# Substitutions in a minibinder for a Spo0A domain

A lone tryptophan marks the target site, followed along the chain by charged residues and a run of mostly nonpolar ones. The target is a Eubacteriales protein containing the C-terminal domain of sporulation initiation factor Spo0A, and the binder is a 91-residue helical minibinder. All structures and binding outcomes here come from computation, not experiment.

Target sequence: MNNITLALQGIGVPAHVVGYEYLKSALSICMDNPKAVYSMTTGLYPAIAKTHGTTPSKVERGIRHAIEICWDRCDISTLASTFGPIVGAREKRPANSEFIAALAEQLRMEADANAN

Starting binder: SEEDEEEEEEDLRDPDLQPRLRKKLKKLKKLILEEAKKQGMSPKDRQKALKKAIKKLKKSKRIRRDFRRAVKAGNEVKLAKLAEILVALVQ

Computed backbone of the complex, before any changes:
């Protein structure tokens, strides 16, 4: 949980946008269940919406907006450490599922390294 | 984005920053060639990689932004990392 906050802040997701809170929930779910990124509309967004008292479409838009802000502002070198040089240098932001899957995998790898 | 374009326009008008950008562009080209050599490229292939890398730099607002930020901060580590990214992009 604390590692999720550090990861989001490290790549420049602003803490004051609603998508920040949705991303924290998304990463928590996807760290425990990697397959959740394959069921965005039918599983992940509804689950996050229930947690936050909102709708799945507002969750989708909030996450998209947060990613747009970080993609617009963060250094490519920072993004490349999570997404690789091809995706990280791409002008167009990644899809919500692509972003969440990559960060969740990074967090899982870091958790495994720290446990040993 | 419009913020990236505005930042770039302000930087290009800065007379103190322009000489630093030119100097560091030469350094970046050297770093690209060094990284291409590290990757095992022949001298001919290193020159091809350099040309492609500079083309990527010219075409990408985000790559140009990273370059300017590294120069403005005097951050040689970020400059070297950018060279690595550019070589990876053109392979």
């Amino acid at each position: 949980m604390n590692n999720i906050t550090l990861a989001l802040q490290g790549i420049g997701v602003p803490a004051h946008v609603v998508g920040y809170e949705y991303l924290k929930s998304a990463l928590s779910i996807c760290m425990d269940n990697p397959k959740a990124v394959y069921s965005m509309t039918t599983g992940l967004y509804p689950a996050i919406a229930k947690t936050h008292g909102t709708t799945p479409s507002k969750v989708e838009r909030g996450i998209r907006h947060a990613i747009e802000i970080c993609w617009d502002r963060c250094d490519i070198s920072t993004l490349a450490s999570t997404f690789g040089p091809i995706v990280g240098a791409r002008e167009k932001r990644p899809a919500n599922s692509e972003f969440i899957a990559a960060l969740a995998e990074q967090l899982r790898m870091e958790a495994d390294a720290n446990a040993n | 984005s419009e913020e990236d374009e505005e930042e770039e326009e302000e930087d290009l008008r800065d007379p103190d920053l322009q000489p630093r950008l030119r100097k560091k562009l030469k350094k970046l080209k050297k770093l690209i060639l060094e990284e291409a050599k590290k990757q095992g490229m022949s001298p001919k292939d290193r020159q091809k990689a350099l040309k492609k890398a500079i083309k990527k730099l010219k075409k990408s607002k985000r790559i140009r932004r990273d370059f300017r930020r590294a120069v403005k901060a005097g951050n040689e580590v970020k400059l070297a990392k950018l060279a690595e990214i550019l070589v990876a992009l053109v392979q």

Each step alters the baseline, the best design so far. Target residues are labelled as such, and all others belong to the binder.

## Step 1: R65K

Problem: What happens when lysine replaces R65 in helix 4?

Solution: R65K is predicted to boost binding and enters the baseline. Arginine hydrogen-bonds to the backbone of target D72 and C74. Lysine keeps the first bond and adds a salt bridge with target D72, which may explain the gain.

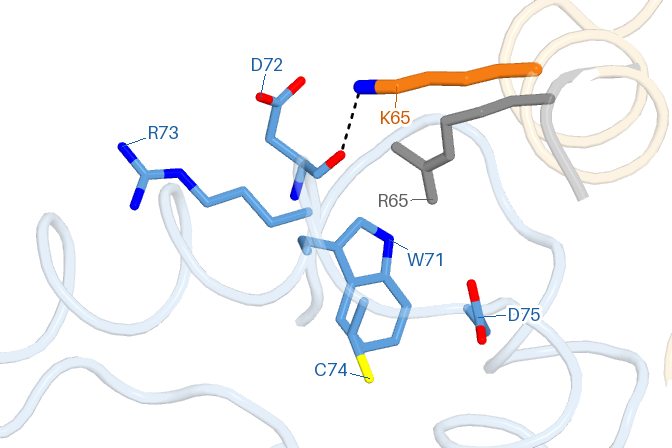
R65K near target D72, R73 and C74, with the old side chain gray, the new one orange and target residues blue. These views use one predicted model apiece and draw its polar contacts as dashes; the text follows the consensus of the predictions, so the two can differ.

## Step 2: K61H

Problem: How does histidine compare with K61 in helix 4?

Solution: K61H leaves predicted binding about the same, and the baseline stands. Both residues hydrogen-bond to target E91 through their own backbone, a contact that needs no particular side chain.

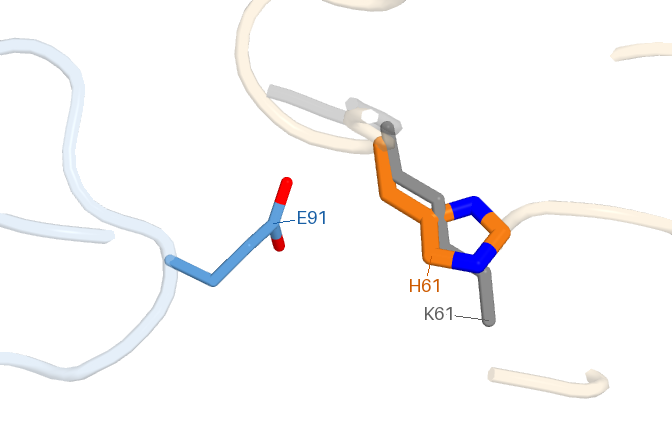
K61H beside target E91.

## Step 3: I85F

Problem: What does an aromatic ring do at position 85 in helix 5?

Solution: I85F is expected to hurt binding greatly and is dropped. Isoleucine rests against target S77, whereas the variant cannot be placed reliably on the target. The ring may be too bulky.

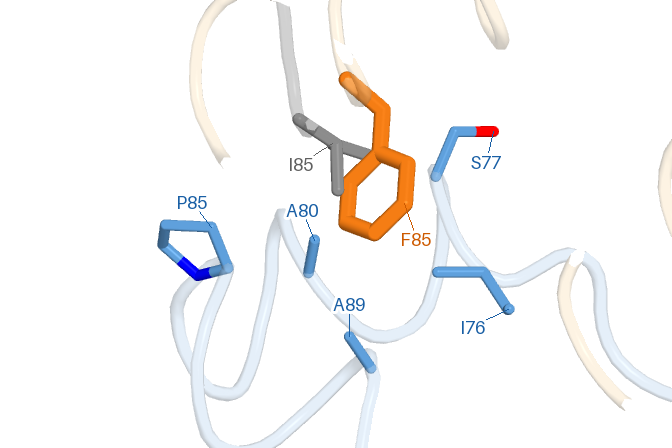
I85F among target I76, S77, A80 and P85.

## Step 4: D4T, R62D and A88L

Problem: What follows from changing helices 1, 4 and 5 together?

Solution: D4T, R62D and A88L are predicted to diminish binding sharply and are discarded. In the baseline, D4 lies near target D72, A88 touches target P85, and R62 hydrogen-bonds to the backbone of target W71, G88 and R90. The variant has no dependable bound arrangement. Losing arginine is a plausible cause, but this step cannot separate the three.

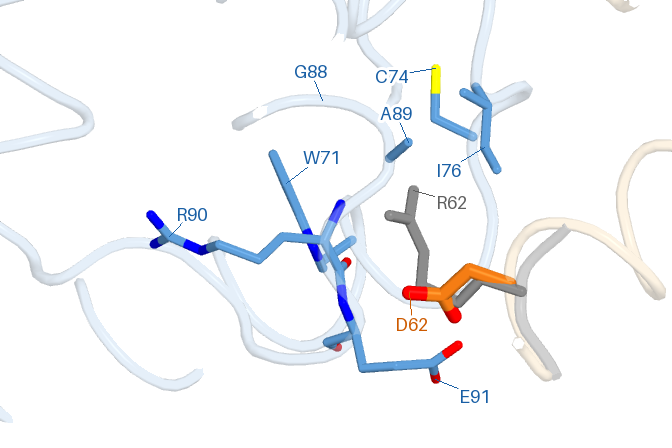
R62D overlaid on the earlier design's pose, near target W71, G88 and R90.

## Step 5: D66Q

Problem: D66 in helix 4 sits near the similarly charged target D75. How does neutral glutamine fare?

Solution: D66Q is expected to hurt binding, so aspartate stays. The hydrogen bond moves from the backbone of target I76 to that of target C74, while R69 loses its links to target C74 and D75. These losses seem to outweigh any relief from repulsion.

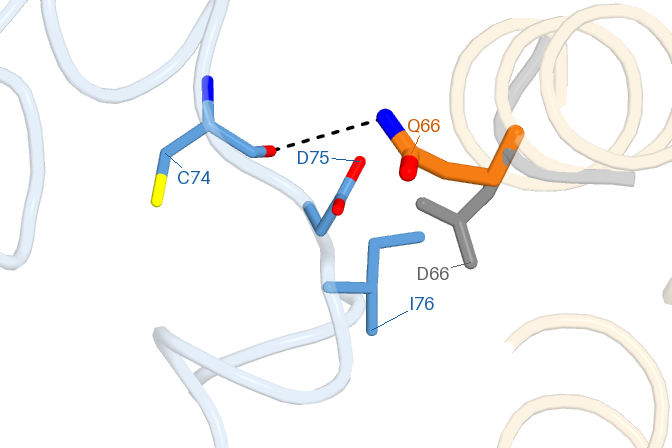
D66Q with target C74, D75 and I76.

## Step 6: R69W

Problem: What if tryptophan replaces R69 in helix 4?

Solution: R69W is predicted to diminish binding and is set aside. Arginine hydrogen-bonds to the backbone of target R73 and C74 and pairs with target D75. Tryptophan only grazes target R73, apparently a poor exchange for those polar contacts.

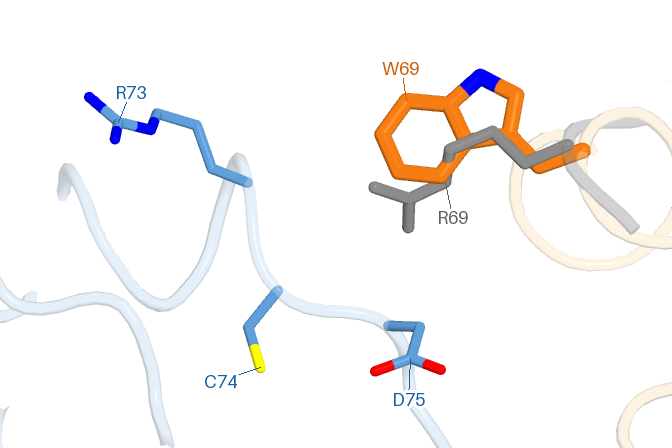
R69W with target R73, C74 and D75.

## Step 7: E10A, K61P and A70L

Problem: How does alanine in helix 1 combine with proline and leucine in helix 4?

Solution: Together, E10A, K61P and A70L are expected to help binding, and all are carried forward. Position 10 has no lasting target contact either way. P61 gives up the backbone bond to target E91, L70 brushes target D75, and R69 takes over from K65 in bonding to the backbone of target D72. Proline might steady the start of the helix, but no substitution can be credited alone.

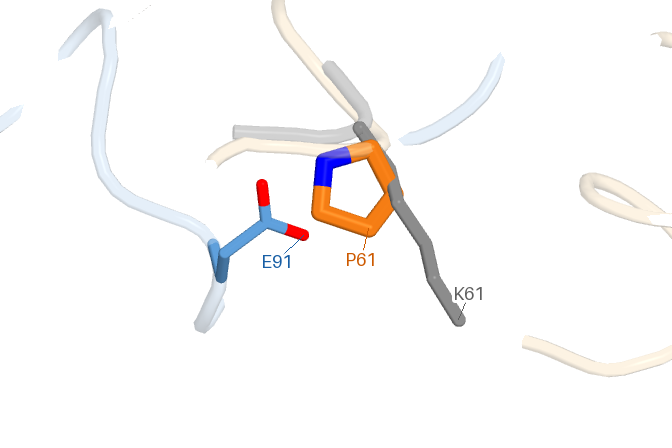
K61P beside target E91.

## Step 8: L70I, K78L and L89F

Problem: What do these nonpolar replacements do in helices 4 and 5?

Solution: L70I, K78L and L89F diminish predicted binding and are not kept. I70 loses the light touch on target D75, and F89 trades target P85 for target R90. L78 cannot form lysine's salt bridge with target D75, a possible cause that is not tested separately.

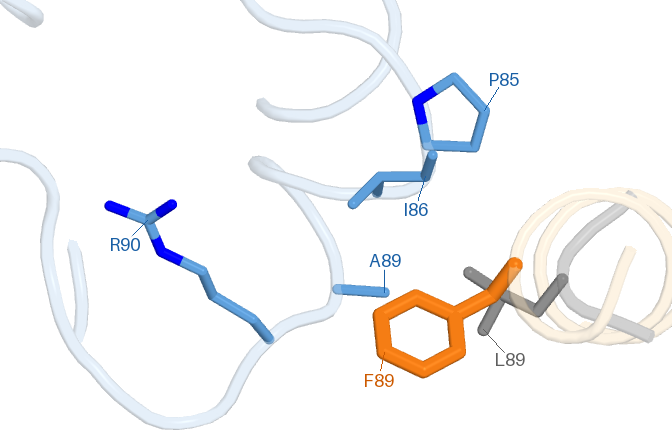
L89F among target P85, I86, A89 and R90.

## Step 9: K81L

Problem: Does it matter whether position 81 in helix 5 is charged?

Solution: With K81L, predicted binding is essentially unchanged, and lysine stays. Either side chain lies against target S77, suggesting that the contact does not depend on charge.

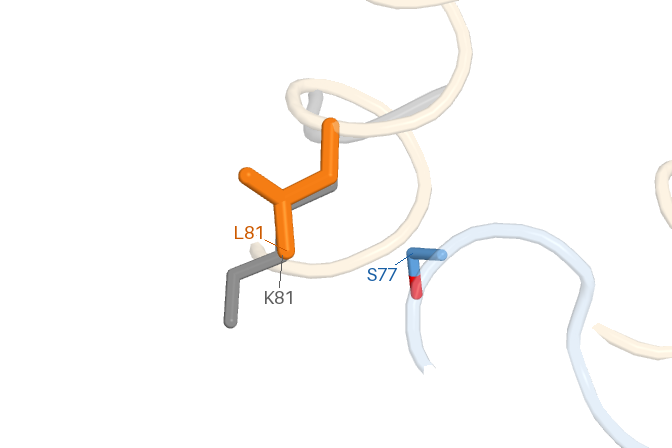
K81L beside target S77.

## Step 10: I85F

Problem: How does phenylalanine at position 85 fare on the present baseline?

Solution: I85F is again predicted to diminish binding greatly and is rejected. The ring keeps target I76 and A80 and reaches target P85 and A89, but both it and K81 lose target S77. Its wider reach may come at the cost of fit.

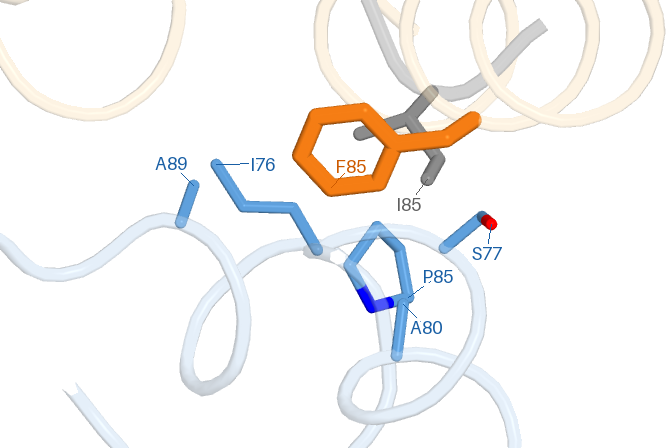
I85F among target I76, S77, A80, P85 and A89.

## Step 11: R62M

Problem: What happens when methionine replaces R62 in helix 4?

Solution: R62M is expected to hurt binding severely, so arginine remains. Besides its hydrogen bonds, R62 nestles against target W71, I76 and E91. The variant yields no trustworthy complex. Methionine is long, but it lacks the donors for backbone carbonyls that this spot probably requires.

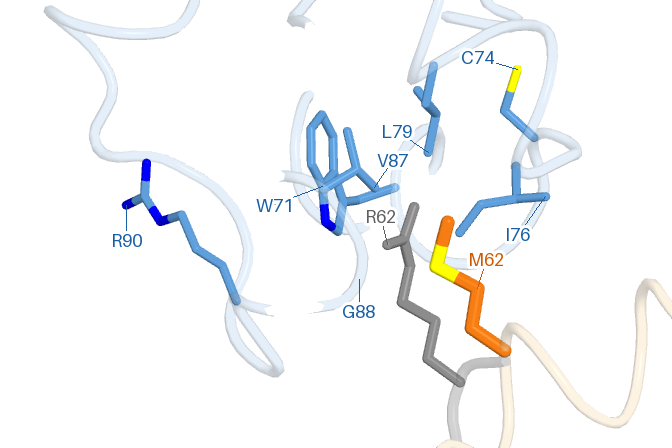
R62M near target W71, I76, G88 and R90.

## Step 12: R69Y

Problem: How does tyrosine, a ring with a hydroxyl, compare with R69?

Solution: R69Y is predicted to diminish binding and is dropped. Arginine bonds to the backbone of target D72, R73 and C74, while tyrosine makes no consistent contact. Like tryptophan, it seems unable to mimic arginine's flexible reach and spread of donors.

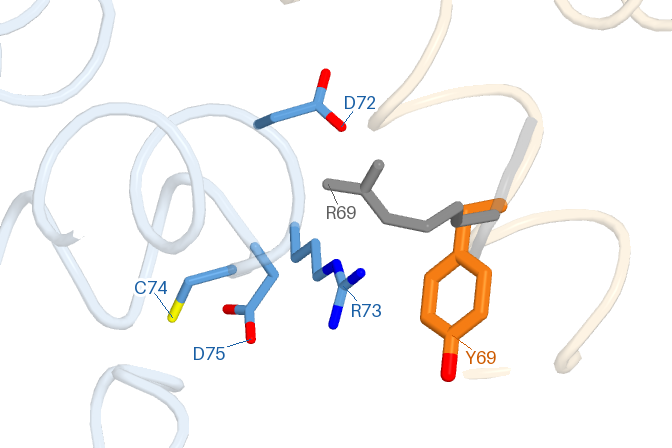
R69Y near target D72, R73, C74 and D75.

## Step 13: D66I

Problem: What does branched, nonpolar isoleucine do at position 66?

Solution: D66I is expected to hurt binding greatly, leaving the baseline as it is. Aspartate touches target I76 and hydrogen-bonds to its backbone. Isoleucine's side chain cannot make that bond, perhaps explaining why the variant's placement is uncertain.

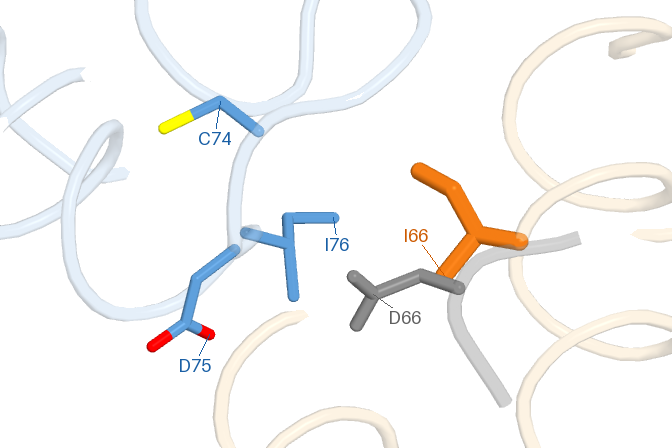
D66I with target C74, D75 and I76.

## Step 14: L12E, P61K and L70A

Problem: What if positions 61 and 70 revert while helix 1 gains a glutamate?

Solution: L12E, P61K and L70A diminish predicted binding, and none is adopted. K61 regains its backbone bond to target E91, but A70, R69 and I85 lose their packing or light contact with target D75, R73 and A80, respectively. This fits a useful role for P61 or L70, although L12E, without steady target contact, could disturb the fold.

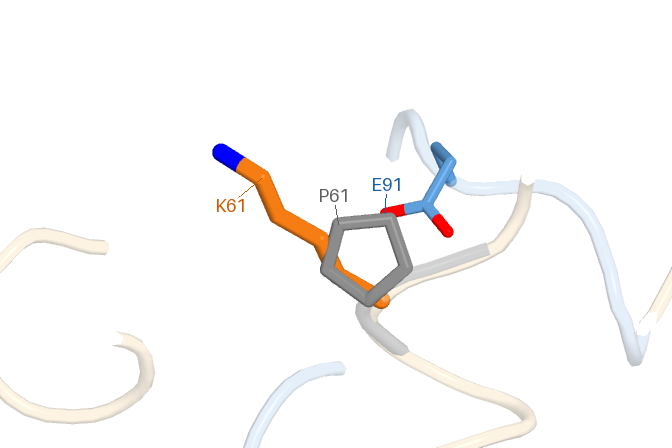
P61K beside target E91.

## Step 15: D66L

Problem: Leucine branches farther from the backbone than isoleucine. How does it fare at position 66?

Solution: D66L is predicted to diminish binding steeply and is discarded. No reliable complex emerges. All three replacements for D66 point to its bond with the backbone of target I76 as the likely requirement.

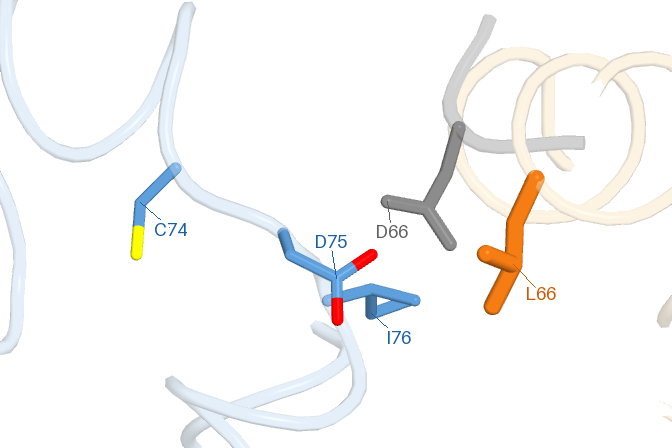
D66L with target C74, D75 and I76.

## Step 16: R62S

Problem: What does small, polar serine do at position 62?

Solution: R62S is expected to hurt binding badly and is not retained. The variant finds no convincing position on the target. Serine can donate a hydrogen bond but is presumably too short to bridge target W71, G88 and R90 as arginine does.

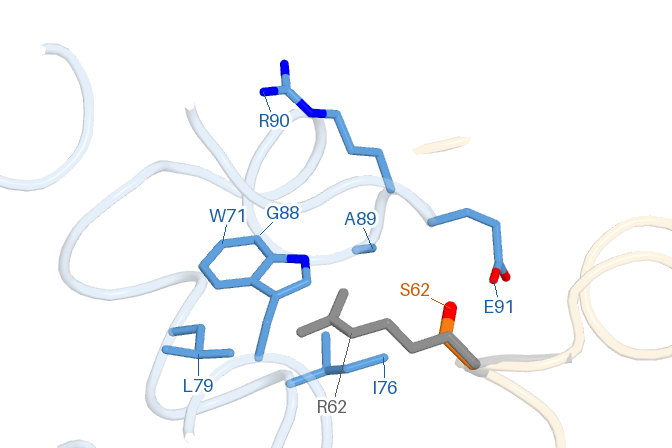
R62S overlaid on the earlier design's pose, near target W71, G88 and R90.

## Step 17: L70R

Problem: What follows from placing a positive charge at position 70, near target D75?

Solution: L70R is predicted to diminish binding greatly, so leucine stays. Leucine skims target D75, whereas arginine hydrogen-bonds to target S77. Meanwhile K78 loses its salt bridge to target D75 and R69 its bond to target C74. The new charge may displace its positive neighbours.

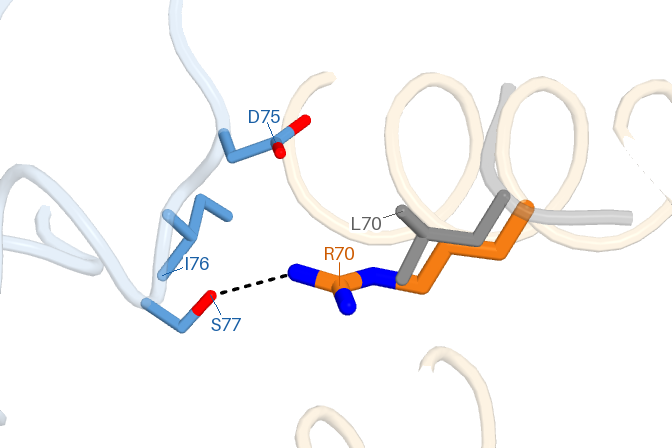
L70R near target D75, I76 and S77.

## Step 18: E5A

Problem: What happens when alanine replaces E5 in helix 1?

Solution: E5A is predicted to boost binding and joins the baseline. Neither residue touches the target consistently, so the contacts do not explain the gain.

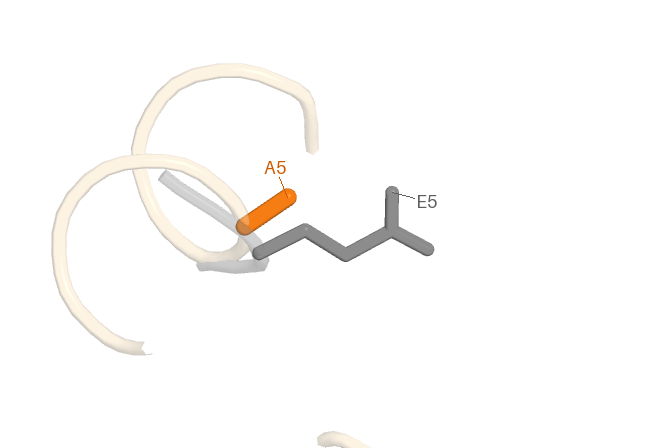
E5A, with no target residue close enough to draw.

## Step 19: S60W

Problem: How does tryptophan compare with S60, in the loop before helix 4?

Solution: S60W is expected to hurt binding severely and is rejected. Serine's hydrogen bond to target E91 gives way to packing against target R90 and E91. R62 and K65 gain bonds to the target backbone, but R69 loses its bond to target C74. The bulky ring may shift how helix 4 sits.

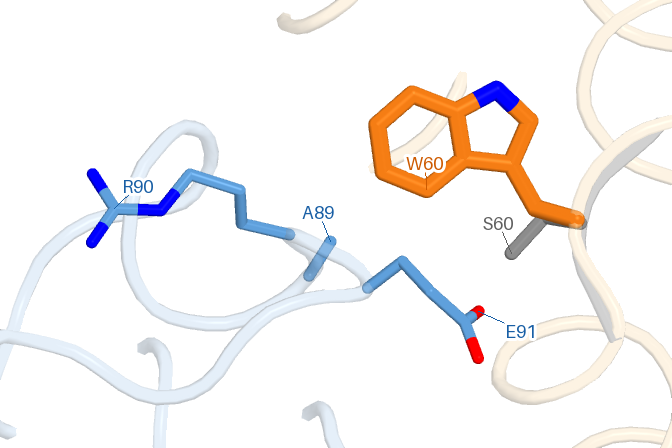
S60W near target A89, R90 and E91.

## The final design: E5A, E10A, K61P, R65K and A70L

The best design is the baseline from step 18. It is predicted to bind far better than the start, and its interface is modelled with confidence.

Final binder: SEEDAEEEEADLRDPDLQPRLRKKLKKLKKLILEEAKKQGMSPKDRQKALKKAIKKLKKSPRIRKDFRRLVKAGNEVKLAKLAEILVALVQ

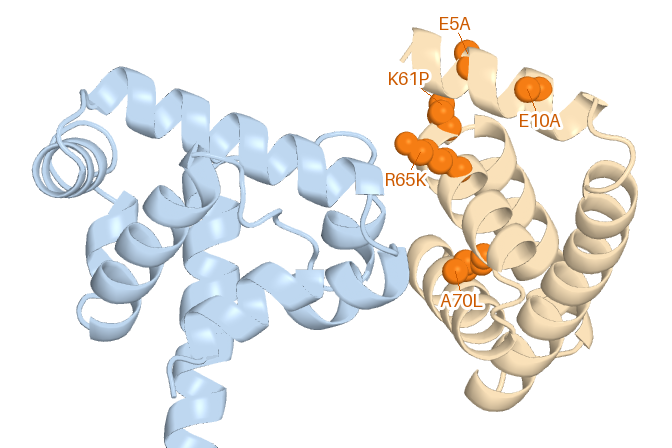
The final complex, with the target pale blue, the binder pale orange and side chains that differ from the start as orange spheres.

## What this target wants

The predictions favor a helix 4 whose polar side chains meet the target's backbone. That means arginine at 62 for target W71, G88 and R90, aspartate at 66 for target I76, and arginine at 69 for target D72 and C74. Lysines at 65 and 78 pair with target D72 and D75, respectively, while a small serine at 60 bonds to target E91.

On helix 5, the favored surface is aliphatic, with I85 against target I76, S77 and A80, and with A88 and L89 around target P85. Position 81 accepts lysine or leucine. A10, P61 and L70 are favored as a group, and A5 for reasons the contacts leave open.

The predictions argue against replacing R62 or D66, putting aromatic rings at 60, 69 or 85, and adding arginine at 70.